Q: A glutamine in one loop of this target is surrounded by an antibody's arginine and aromatic rings. The target is a carboxypeptidase regulatory-like domain-containing protein from Streptomyces, and the binder is an antibody Fv, numbered sequentially along each chain.

Target: MADEIGAEALIIRGRVRDSLGVALPRAVVTLSGAGGGRHLVKTRSAEDGGFTVIAPTHGEYLLAAFSPQLGSQSVAVRLDGRPVEVEFHIDVPGVPGVVPET

Starting design: VH: QVQLQQSGPRLVRPSQTLSLTCAISGDSISNTRSIWSWIRQSPSRGLEWLGRTFLYPFWLNDYAVSVKSRITVNPDTSRNQFTLQLNSVTPEDTALYYCARAAFDSSYNPQGFAYWGQGTLVTVSS VL: QSALTQPASVSGSPGQSITISCTGTSSDVEYFRFLSWYQQHPDKAPKVLLYEVTERRSGVSSRFSGSKSGNTASLTISGLQAEDQADYHCSSFGNHKYIVFGGGTKLTVL

Predicted structure:
């Protein structure tokens, strides 16, 4: 019983979307220590943007998502006994109405 | 079959603007699975990515840091083409310039630069 | 900014297998997940061989294969043939969404 609950406590779940709410499939999701650096865990988002990462221990981490079209977004994550849910919204930069008026 | 046809001058004087055009057939520039890039090649620097334009859902641009202050890549949806403008050129901008298309497959896997223009050798000299 | 390092040249005899390496200098970005390999014959545009490290472009011989370990990707050409003599380039994303190319490797078939 305790082992099953402990395993759930190391889970980080979520989705990778752009800032317009569109799911980003096959984005690269990485987990690093709180200061960044070496990637401890790596995965890819699914077709619906979903991902699951299992951390090695409790503690503080940096979770990042990378899209080849849009770049990356990072979020600090603390695992302290409960699974964590993270929603990425990778920014779609640009100026609305960029098309010149003719 | 996707084809990219380049045009533009092959000799440009220092301090002027280098302008090249890439005409697209077999695909639409507004295809949201396609990314349109300019790449150049020289003996001293090898292949060098310069920048890209693509529709998502607005037109977006990304430029290499080395040229970011001087470069513009513009889509032209009415002519199904895109352009490179590189301002304030020096002899170090002498290179073989390519346009290229990268696309995602049906599973949204990026496929690299599968289609290239024929190349334009641009010489920057007095 | 991360650079991709390739050997300047490699050589092999017909029928042999050879490997060309491509090493990144930064571990901050997962750019090797989208690493591509290109073949370029003289006076021709590059031709994509592999993408996503291991995926062969349609029409590319199964003699070309890719792998990675840590910050190094490898292109292996088995059953080396005279027409394999060319320049080979790797490419991936740098930090963020900027695209980088390796310096290129000249393969000589002896």
């Amino acid at each position: 019983m305790a082992d099953e609950i402990g395993a759930e406590a190391l889970i980080i779940r979520g989705r990778v979307r752009d800032s317009l709410g569109v799911a980003l499939p096959r984005a690269v999701v990485t987990l690093s220590g709180a200061g960044g650096g070496r990637h401890l865990v790596k995965t890819r988002s699914a077709e619906d943007g979903g991902f699951t990462v299992i951390a090695p221990t409790h503690g503080e981490y940096l979770l990042a998502a990378f899209s080849p079209q849009l770049g990356s977004q990072s979020v600090a994550v603390r695992l302290d006994g409960r699974p964590v849910e993270v929603e990425f919204h990778i920014d779609v930069p640009g100026v609305p109405g960029v098309v010149p008026e003719t | 079959q996707v084809q990219l046809q380049q045009s533009g001058p092959r000799l440009v004087r220092p301090s002027q603007t280098l302008s090249l055009t890439c005409a697209i057939s077999g695909d639409s520039i507004s295809n949201t699975r396609s990314i349109w890039s300019w790449i150049r090649q020289s003996p001293s620097r090898g292949l060098e990515w310069l920048g890209r334009t693509f529709l998502y859902p607005f037109w977006l641009n990304d430029y290499a840091v080395s040229v970011k202050s001087r470069i513009t890549v513009n889509p032209d949806t009415s002519r199904n083409q895109f352009t490179l403008q590189l301002n304030s050129v020096t002899p170090e901008d002498t290179a073989l310039y390519y346009c290229a298309r990268a696309a995602f497959d049906s599973s949204y896997n990026p496929q690299g630069f599968a289609y290239w223009g024929q190349g334009t050798l641009v010489t920057v000299s007095s | 900014q991360s650079a991709l390092t390739q050997p300047a040249s490699v050589s092999g005899s017909p029928g042999q297998s050879i490997t060309i390496s491509c090493t990144g200098t930064s571990s901050d970005v997962e750019y090797f997940r989208f690493l591509s390999w290109y073949q370029q014959h003289p006076d021709k545009a590059p031709k994509v061989l592999l993408y996503e490290v291991t995926e062969r472009r349609s029409g590319v011989s199964s003699r070309f294969s890719g792998s990675k370990s840590g910050n190094t990707a490898s292109l292996t050409i088995s059953g080396l043939q005279a027409e394999d003599q060319a320049d080979y380039h790797c490419s991936s994303f740098g930090n963020h969404k900027y695209i980088v190319f390796g310096g290129g490797t000249k393969l000589t078939v002896l």

How do they meet?

A: That glutamine, Gln69, lies with its neighbour Pro68 against the heavy-chain loops, while the light-chain loops reach target Val28, His39 and Phe66. All structures and binding effects here are computed estimates that would need confirming by experiment.

Q: Call the best design so far the reference. What do phenylalanine in place of heavy-chain Tyr56 and asparagine in place of light-chain Asp28 do to the strength of the complex?

A: They are predicted to weaken it. Tyr56 hydrogen-bonds to target Asp18 and rests against Leu24, Gln69, Leu70 and Val92, while light-chain Asp28 has no steady contact. The variant cannot be placed confidently. Losing the tyrosine hydroxyl is a plausible cost, but the two changes cannot be separated.

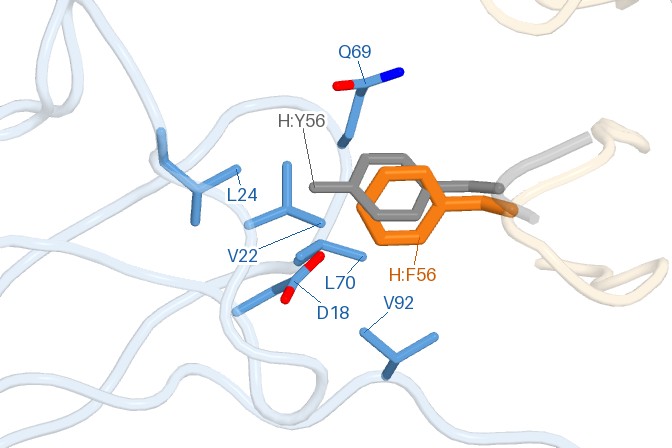
Phenylalanine (orange) in place of heavy-chain Tyr56 (gray), laid onto the reference pose, with target residues including Asp18 and Gln69 in blue. Here and below, any dashes link polar atoms that lie close in one sampled model; some don't hold up in repeat predictions, and the text doesn't count them.

Q: Where does the variant with glutamine in place of light-chain Glu30 land relative to the reference?

A: Below it, by prediction. Glu30 touches target His39 and hydrogen-bonds to it. Glutamine is similar in size but neutral, so the charge may matter, though there is no reliable pose to show this.

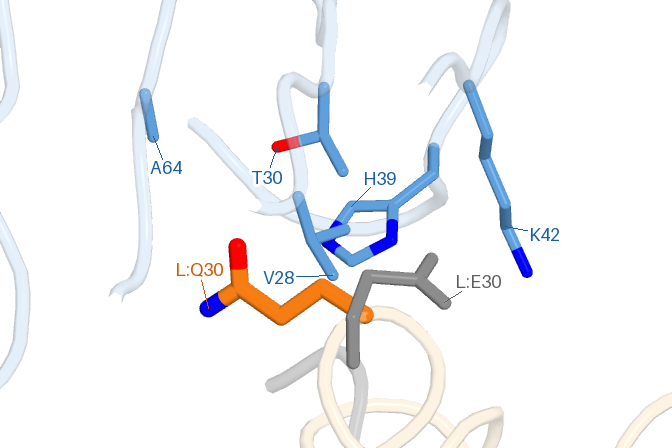
Glutamine in place of light-chain Glu30, laid onto the reference pose near target His39 and Lys42.

Q: With histidine in place of heavy-chain Tyr56 and tryptophan in place of light-chain Phe93, is binding stronger or weaker?

A: Weaker, as modelled, with an uncertain pose. Histidine may fall short of target Asp18, and tryptophan may crowd target Phe66 and Pro68, where the phenylalanine sits. Either or both could be responsible.

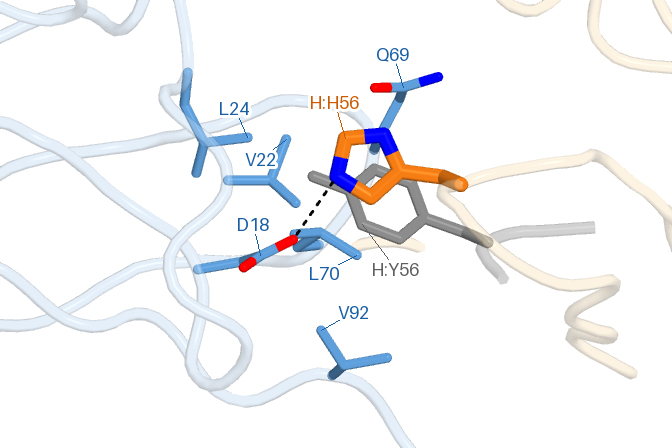
Histidine in place of heavy-chain Tyr56, with target Asp18, Gln69, Leu70 and Val92.

Q: What does methionine in place of heavy-chain Tyr56 do to the complex on its own?

A: It is expected to weaken it. Methionine is hydrophobic but offers neither a flat ring nor a hydroxyl for target Asp18. That explanation is an inference, since the new contacts are unresolved.

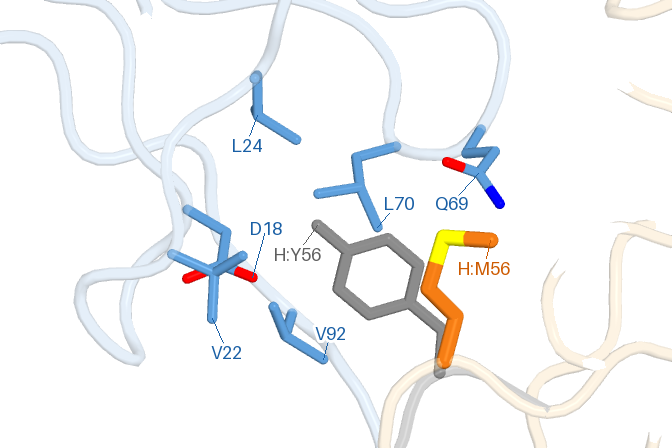
Methionine in place of heavy-chain Tyr56, laid onto the reference pose among target Asp18, Leu24 and Leu70.

Q: Where does the variant with threonine in place of heavy-chain Arg52 and tryptophan in place of light-chain Glu30 land?

A: Below the reference in the predictions, without a dependable pose. Arg52 hydrogen-bonds to the backbone of target Pro68 and Gln69, probably beyond threonine's reach, and tryptophan replaces the acid beside target His39 with a bulky ring. Each change's share is unknown.

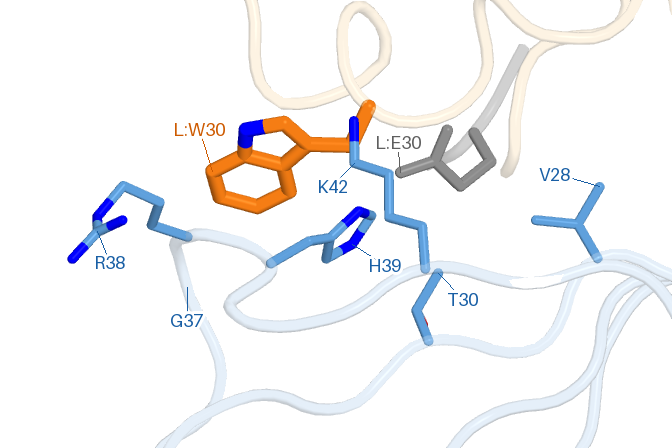
Tryptophan in place of light-chain Glu30, laid onto the reference pose near target Arg38, His39 and Lys42.

Q: Pick the word for binding with tryptophan in place of light-chain Phe34: stronger or weaker?

A: Weaker, by prediction. Phe34 fits against target Val28, Phe66 and Pro68. This nonpolar patch may lack room for a larger ring, although how the variant sits is unclear.

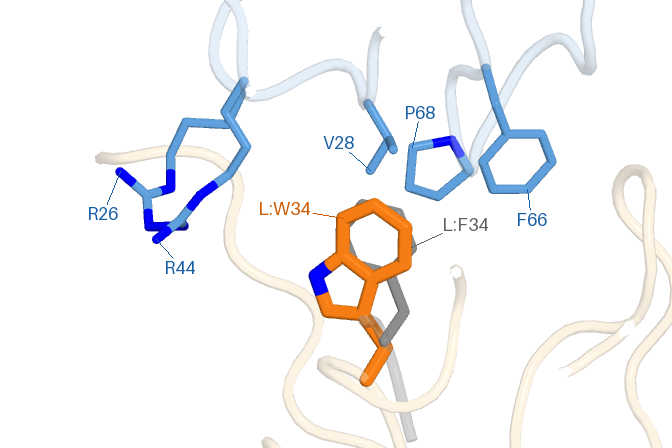
Tryptophan in place of light-chain Phe34, with target Val28, Phe66 and Pro68.

Q: What does aspartate in place of light-chain Tyr31 do to the strength of the complex?

A: It is predicted to strengthen it greatly, and this variant becomes the reference. The tyrosine has no steady contact, whereas aspartate lies against target His39, hydrogen-bonds to it and makes a backbone hydrogen bond with target Lys42. Light-chain Arg33 also gains contact with target Phe66, while light-chain Glu30 gives up its bond to the histidine. A small acid seems well suited to a histidine and lysine surface.

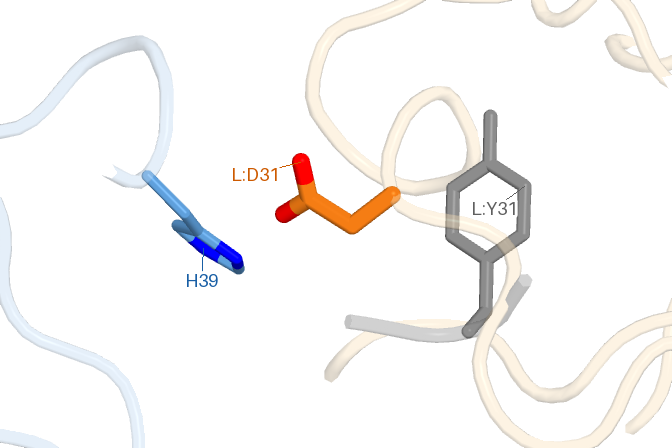
Aspartate in place of light-chain Tyr31 beside target His39, with the old binder laid onto the new pose.

Q: Where does serine in place of heavy-chain Tyr56 land relative to this new reference?

A: Far below it, as computed. Here the tyrosine still bonds to target Asp18 and contacts Gln69, Leu70 and Val92; the serine variant has no trustworthy pose. A hydroxyl alone is apparently insufficient without a ring to hold it out and fill the space.

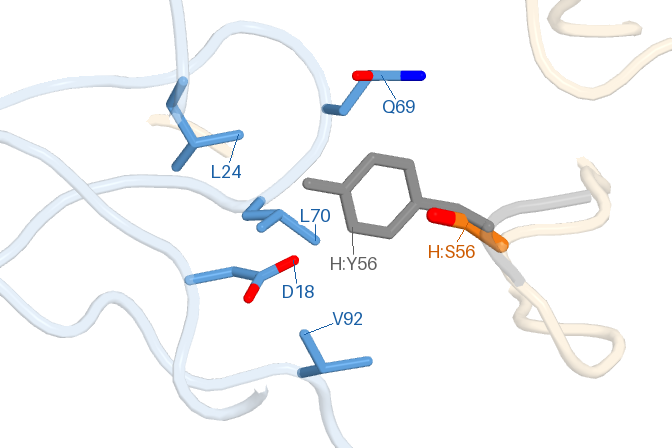
Serine in place of heavy-chain Tyr56, laid onto the reference pose near target Asp18, Gln69 and Val92.

Q: Is binding stronger or weaker with tyrosine in place of heavy-chain Pro57 and arginine in place of heavy-chain Phe58?

A: Stronger, by prediction, and both changes carry forward. Tyrosine touches target Leu20, as the proline does. Phe58 only grazes target Leu20 and Pro96, but arginine hydrogen-bonds to the backbone of target Pro93 and lies along Gly94 and Val95. Its long side chain and donor tip plausibly suit exposed loop backbone, though the gain belongs to the pair.

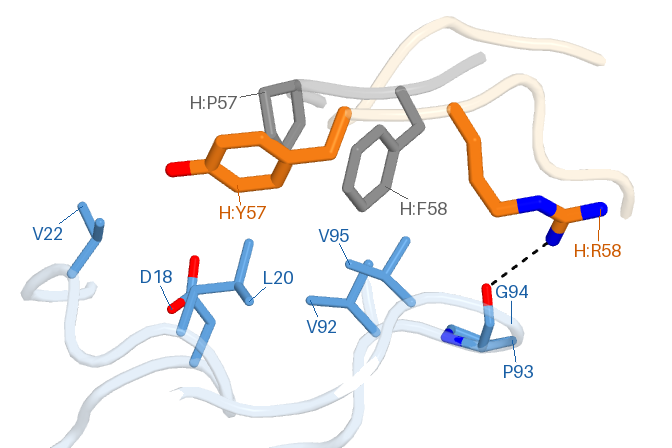
Tyrosine and arginine in place of heavy-chain Pro57 and Phe58, with target Leu20, Pro93, Gly94 and Val95.

Q: What does leucine in place of heavy-chain Phe54 do to the complex?

A: Nothing notable is predicted, so the reference keeps phenylalanine. Both side chains rest on target Gln69, suggesting that nonpolar bulk serves here with or without a ring.

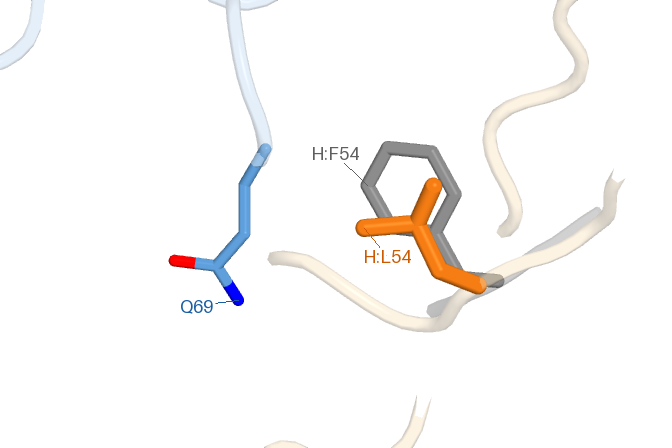
Leucine in place of heavy-chain Phe54, beside target Gln69.

Q: Where does the variant with glycine in place of heavy-chain Arg58 land?

A: Below the reference, as modelled. Glycine keeps no steady hold on the target loop from Pro93 to Val95. This supports a contribution from arginine itself, although glycine's flexibility could also cost something, and it leaves the value of heavy-chain Tyr57 open.

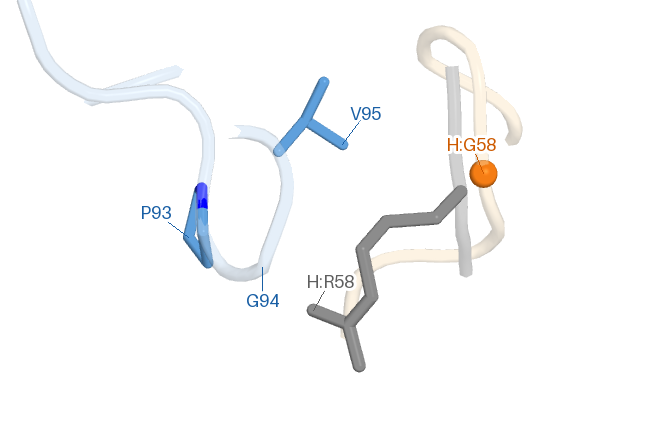
Glycine in place of heavy-chain Arg58, with target Pro93, Gly94 and Val95.

Q: Stronger or weaker with glycine in place of light-chain Lys97?

A: Much weaker, by prediction. Lysine lies against target Leu70 and Gly71, while glycine merely brushes Phe66. With no salt bridge involved, lysine's long hydrocarbon stem may be what counts. Elsewhere, light-chain Phe32 loses a backbone hydrogen bond with target Lys42, and light-chain Lys68 comes near that same positive charge. Heavy-chain Pro110 gains contact with target Pro68, evidently too little to compensate.

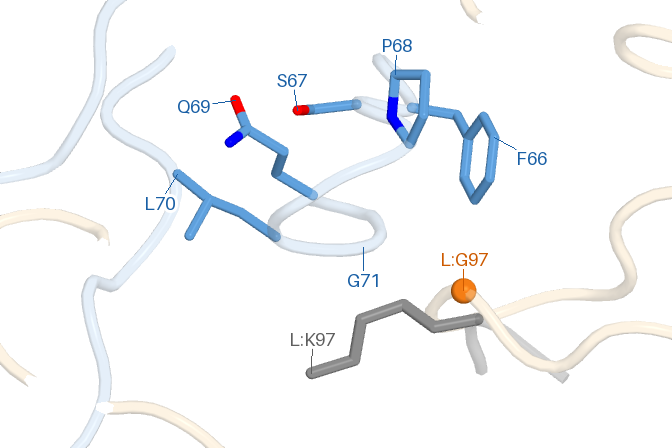
Glycine in place of light-chain Lys97, with target Phe66, Leu70 and Gly71.

Q: What does leucine in place of light-chain Asp31 do to the strength of the complex?

A: It is expected to weaken it greatly. Leucine hardly reaches target His39, and the hydrogen bonds to His39 and Lys42 disappear. The binder also shifts: heavy-chain Arg52 loses its bond to target Pro68, and heavy-chain Arg58 leaves target Gly94 and Val95. New contacts from heavy-chain Ile35, Leu60 and Asp62 do not make up for this. Since leucine is branched like aspartate, polarity seems to matter more than shape.

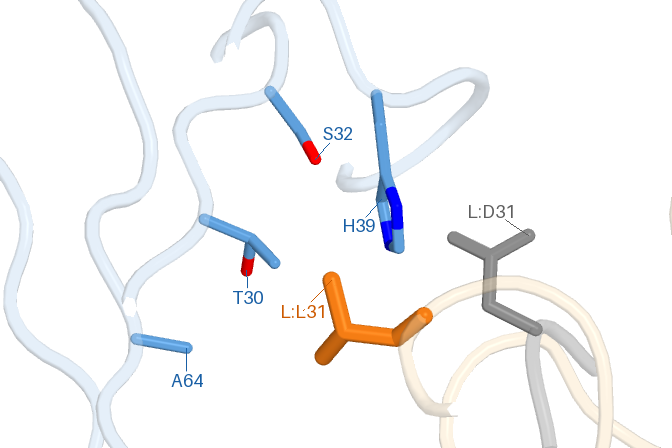
Leucine in place of light-chain Asp31 near target Thr30 and His39, with the old binder laid onto the new pose.

Q: Where does the variant with tyrosine in place of heavy-chain Pro110 land?

A: Above the reference in the predictions, so it takes over. Pro110 touches target Pro68 in the starting design but has no steady contact in the outgoing reference. Tyrosine does settle against Pro68, and aromatic faces often pair well with proline rings, which may explain the gain.

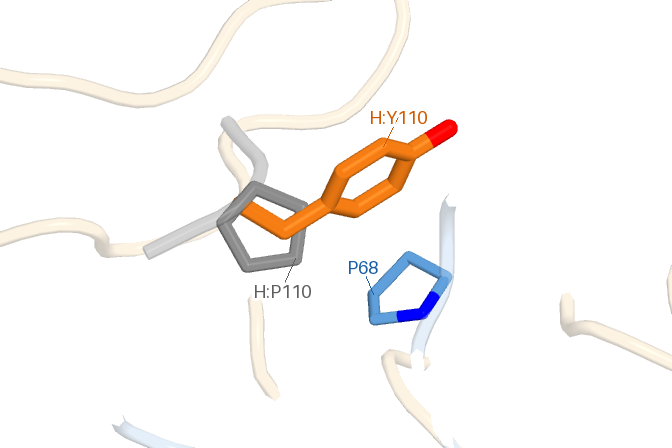
Tyrosine in place of heavy-chain Pro110, beside target Pro68.

Q: Pick the word for isoleucine in place of light-chain Phe93: stronger or weaker?

A: Neither; predicted binding is about equal, and phenylalanine stays. Isoleucine keeps the contacts with target Phe66 and Pro68, and light-chain Arg33 picks up target Val28. A branched hydrophobic side chain seems adequate here.

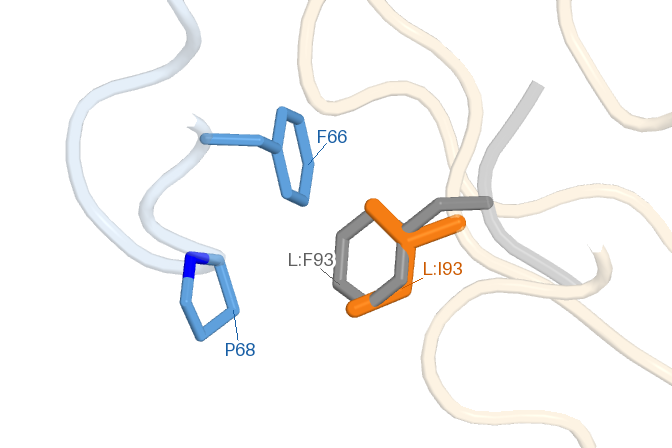
Isoleucine in place of light-chain Phe93, with target Phe66 and Pro68.

Q: Which design ranks best overall?

A: The one combining light-chain Asp31 with heavy-chain Tyr57, Arg58 and Tyr110. It is predicted to bind far better than the start, and its interface is modelled with confidence.

Final design: VH: QVQLQQSGPRLVRPSQTLSLTCAISGDSISNTRSIWSWIRQSPSRGLEWLGRTFLYYRWLNDYAVSVKSRITVNPDTSRNQFTLQLNSVTPEDTALYYCARAAFDSSYNYQGFAYWGQGTLVTVSS VL: QSALTQPASVSGSPGQSITISCTGTSSDVEDFRFLSWYQQHPDKAPKVLLYEVTERRSGVSSRFSGSKSGNTASLTISGLQAEDQADYHCSSFGNHKYIVFGGGTKLTVL

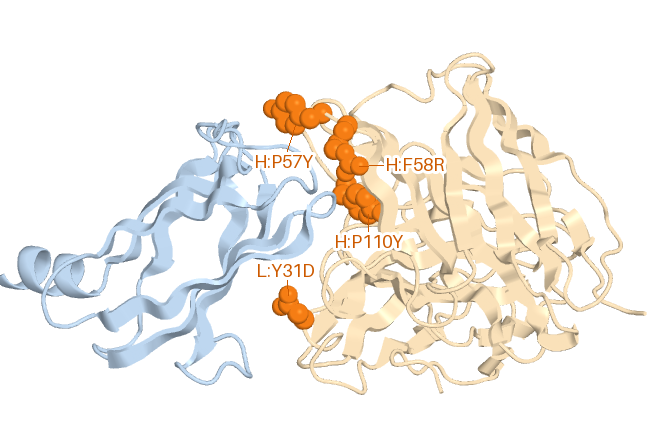
The final complex, with the target pale blue, the binder pale orange and the side chains that differ from the start as orange spheres.

Q: So what does this target want from a binder?

A: The predictions favor nonpolar cover for target Phe66, Pro68 and Gln69, supplied by light-chain Phe34 and Phe93 and heavy-chain Phe54, Phe104 and Tyr110, with heavy-chain Arg52 bonding to the backbone there. Leucine at heavy-chain 54 or isoleucine at light-chain 93 does about as well.

Around that centre, they favor tyrosine at heavy-chain 56 for target Asp18, aspartate at light-chain 31 for target His39, arginine at heavy-chain 58 for the target's Pro93 loop, and lysine at light-chain 97 along target Leu70 and Gly71. Light-chain Glu52 also forms modelled salt bridges with target Arg26 and Arg44, though no variant tests it.

They disfavor giving up the ring or hydroxyl of heavy-chain Tyr56, cutting heavy-chain Arg58 or light-chain Lys97 down to glycine, enlarging light-chain Phe34 to tryptophan, and replacing the acid that bonds to target His39 with an uncharged side chain.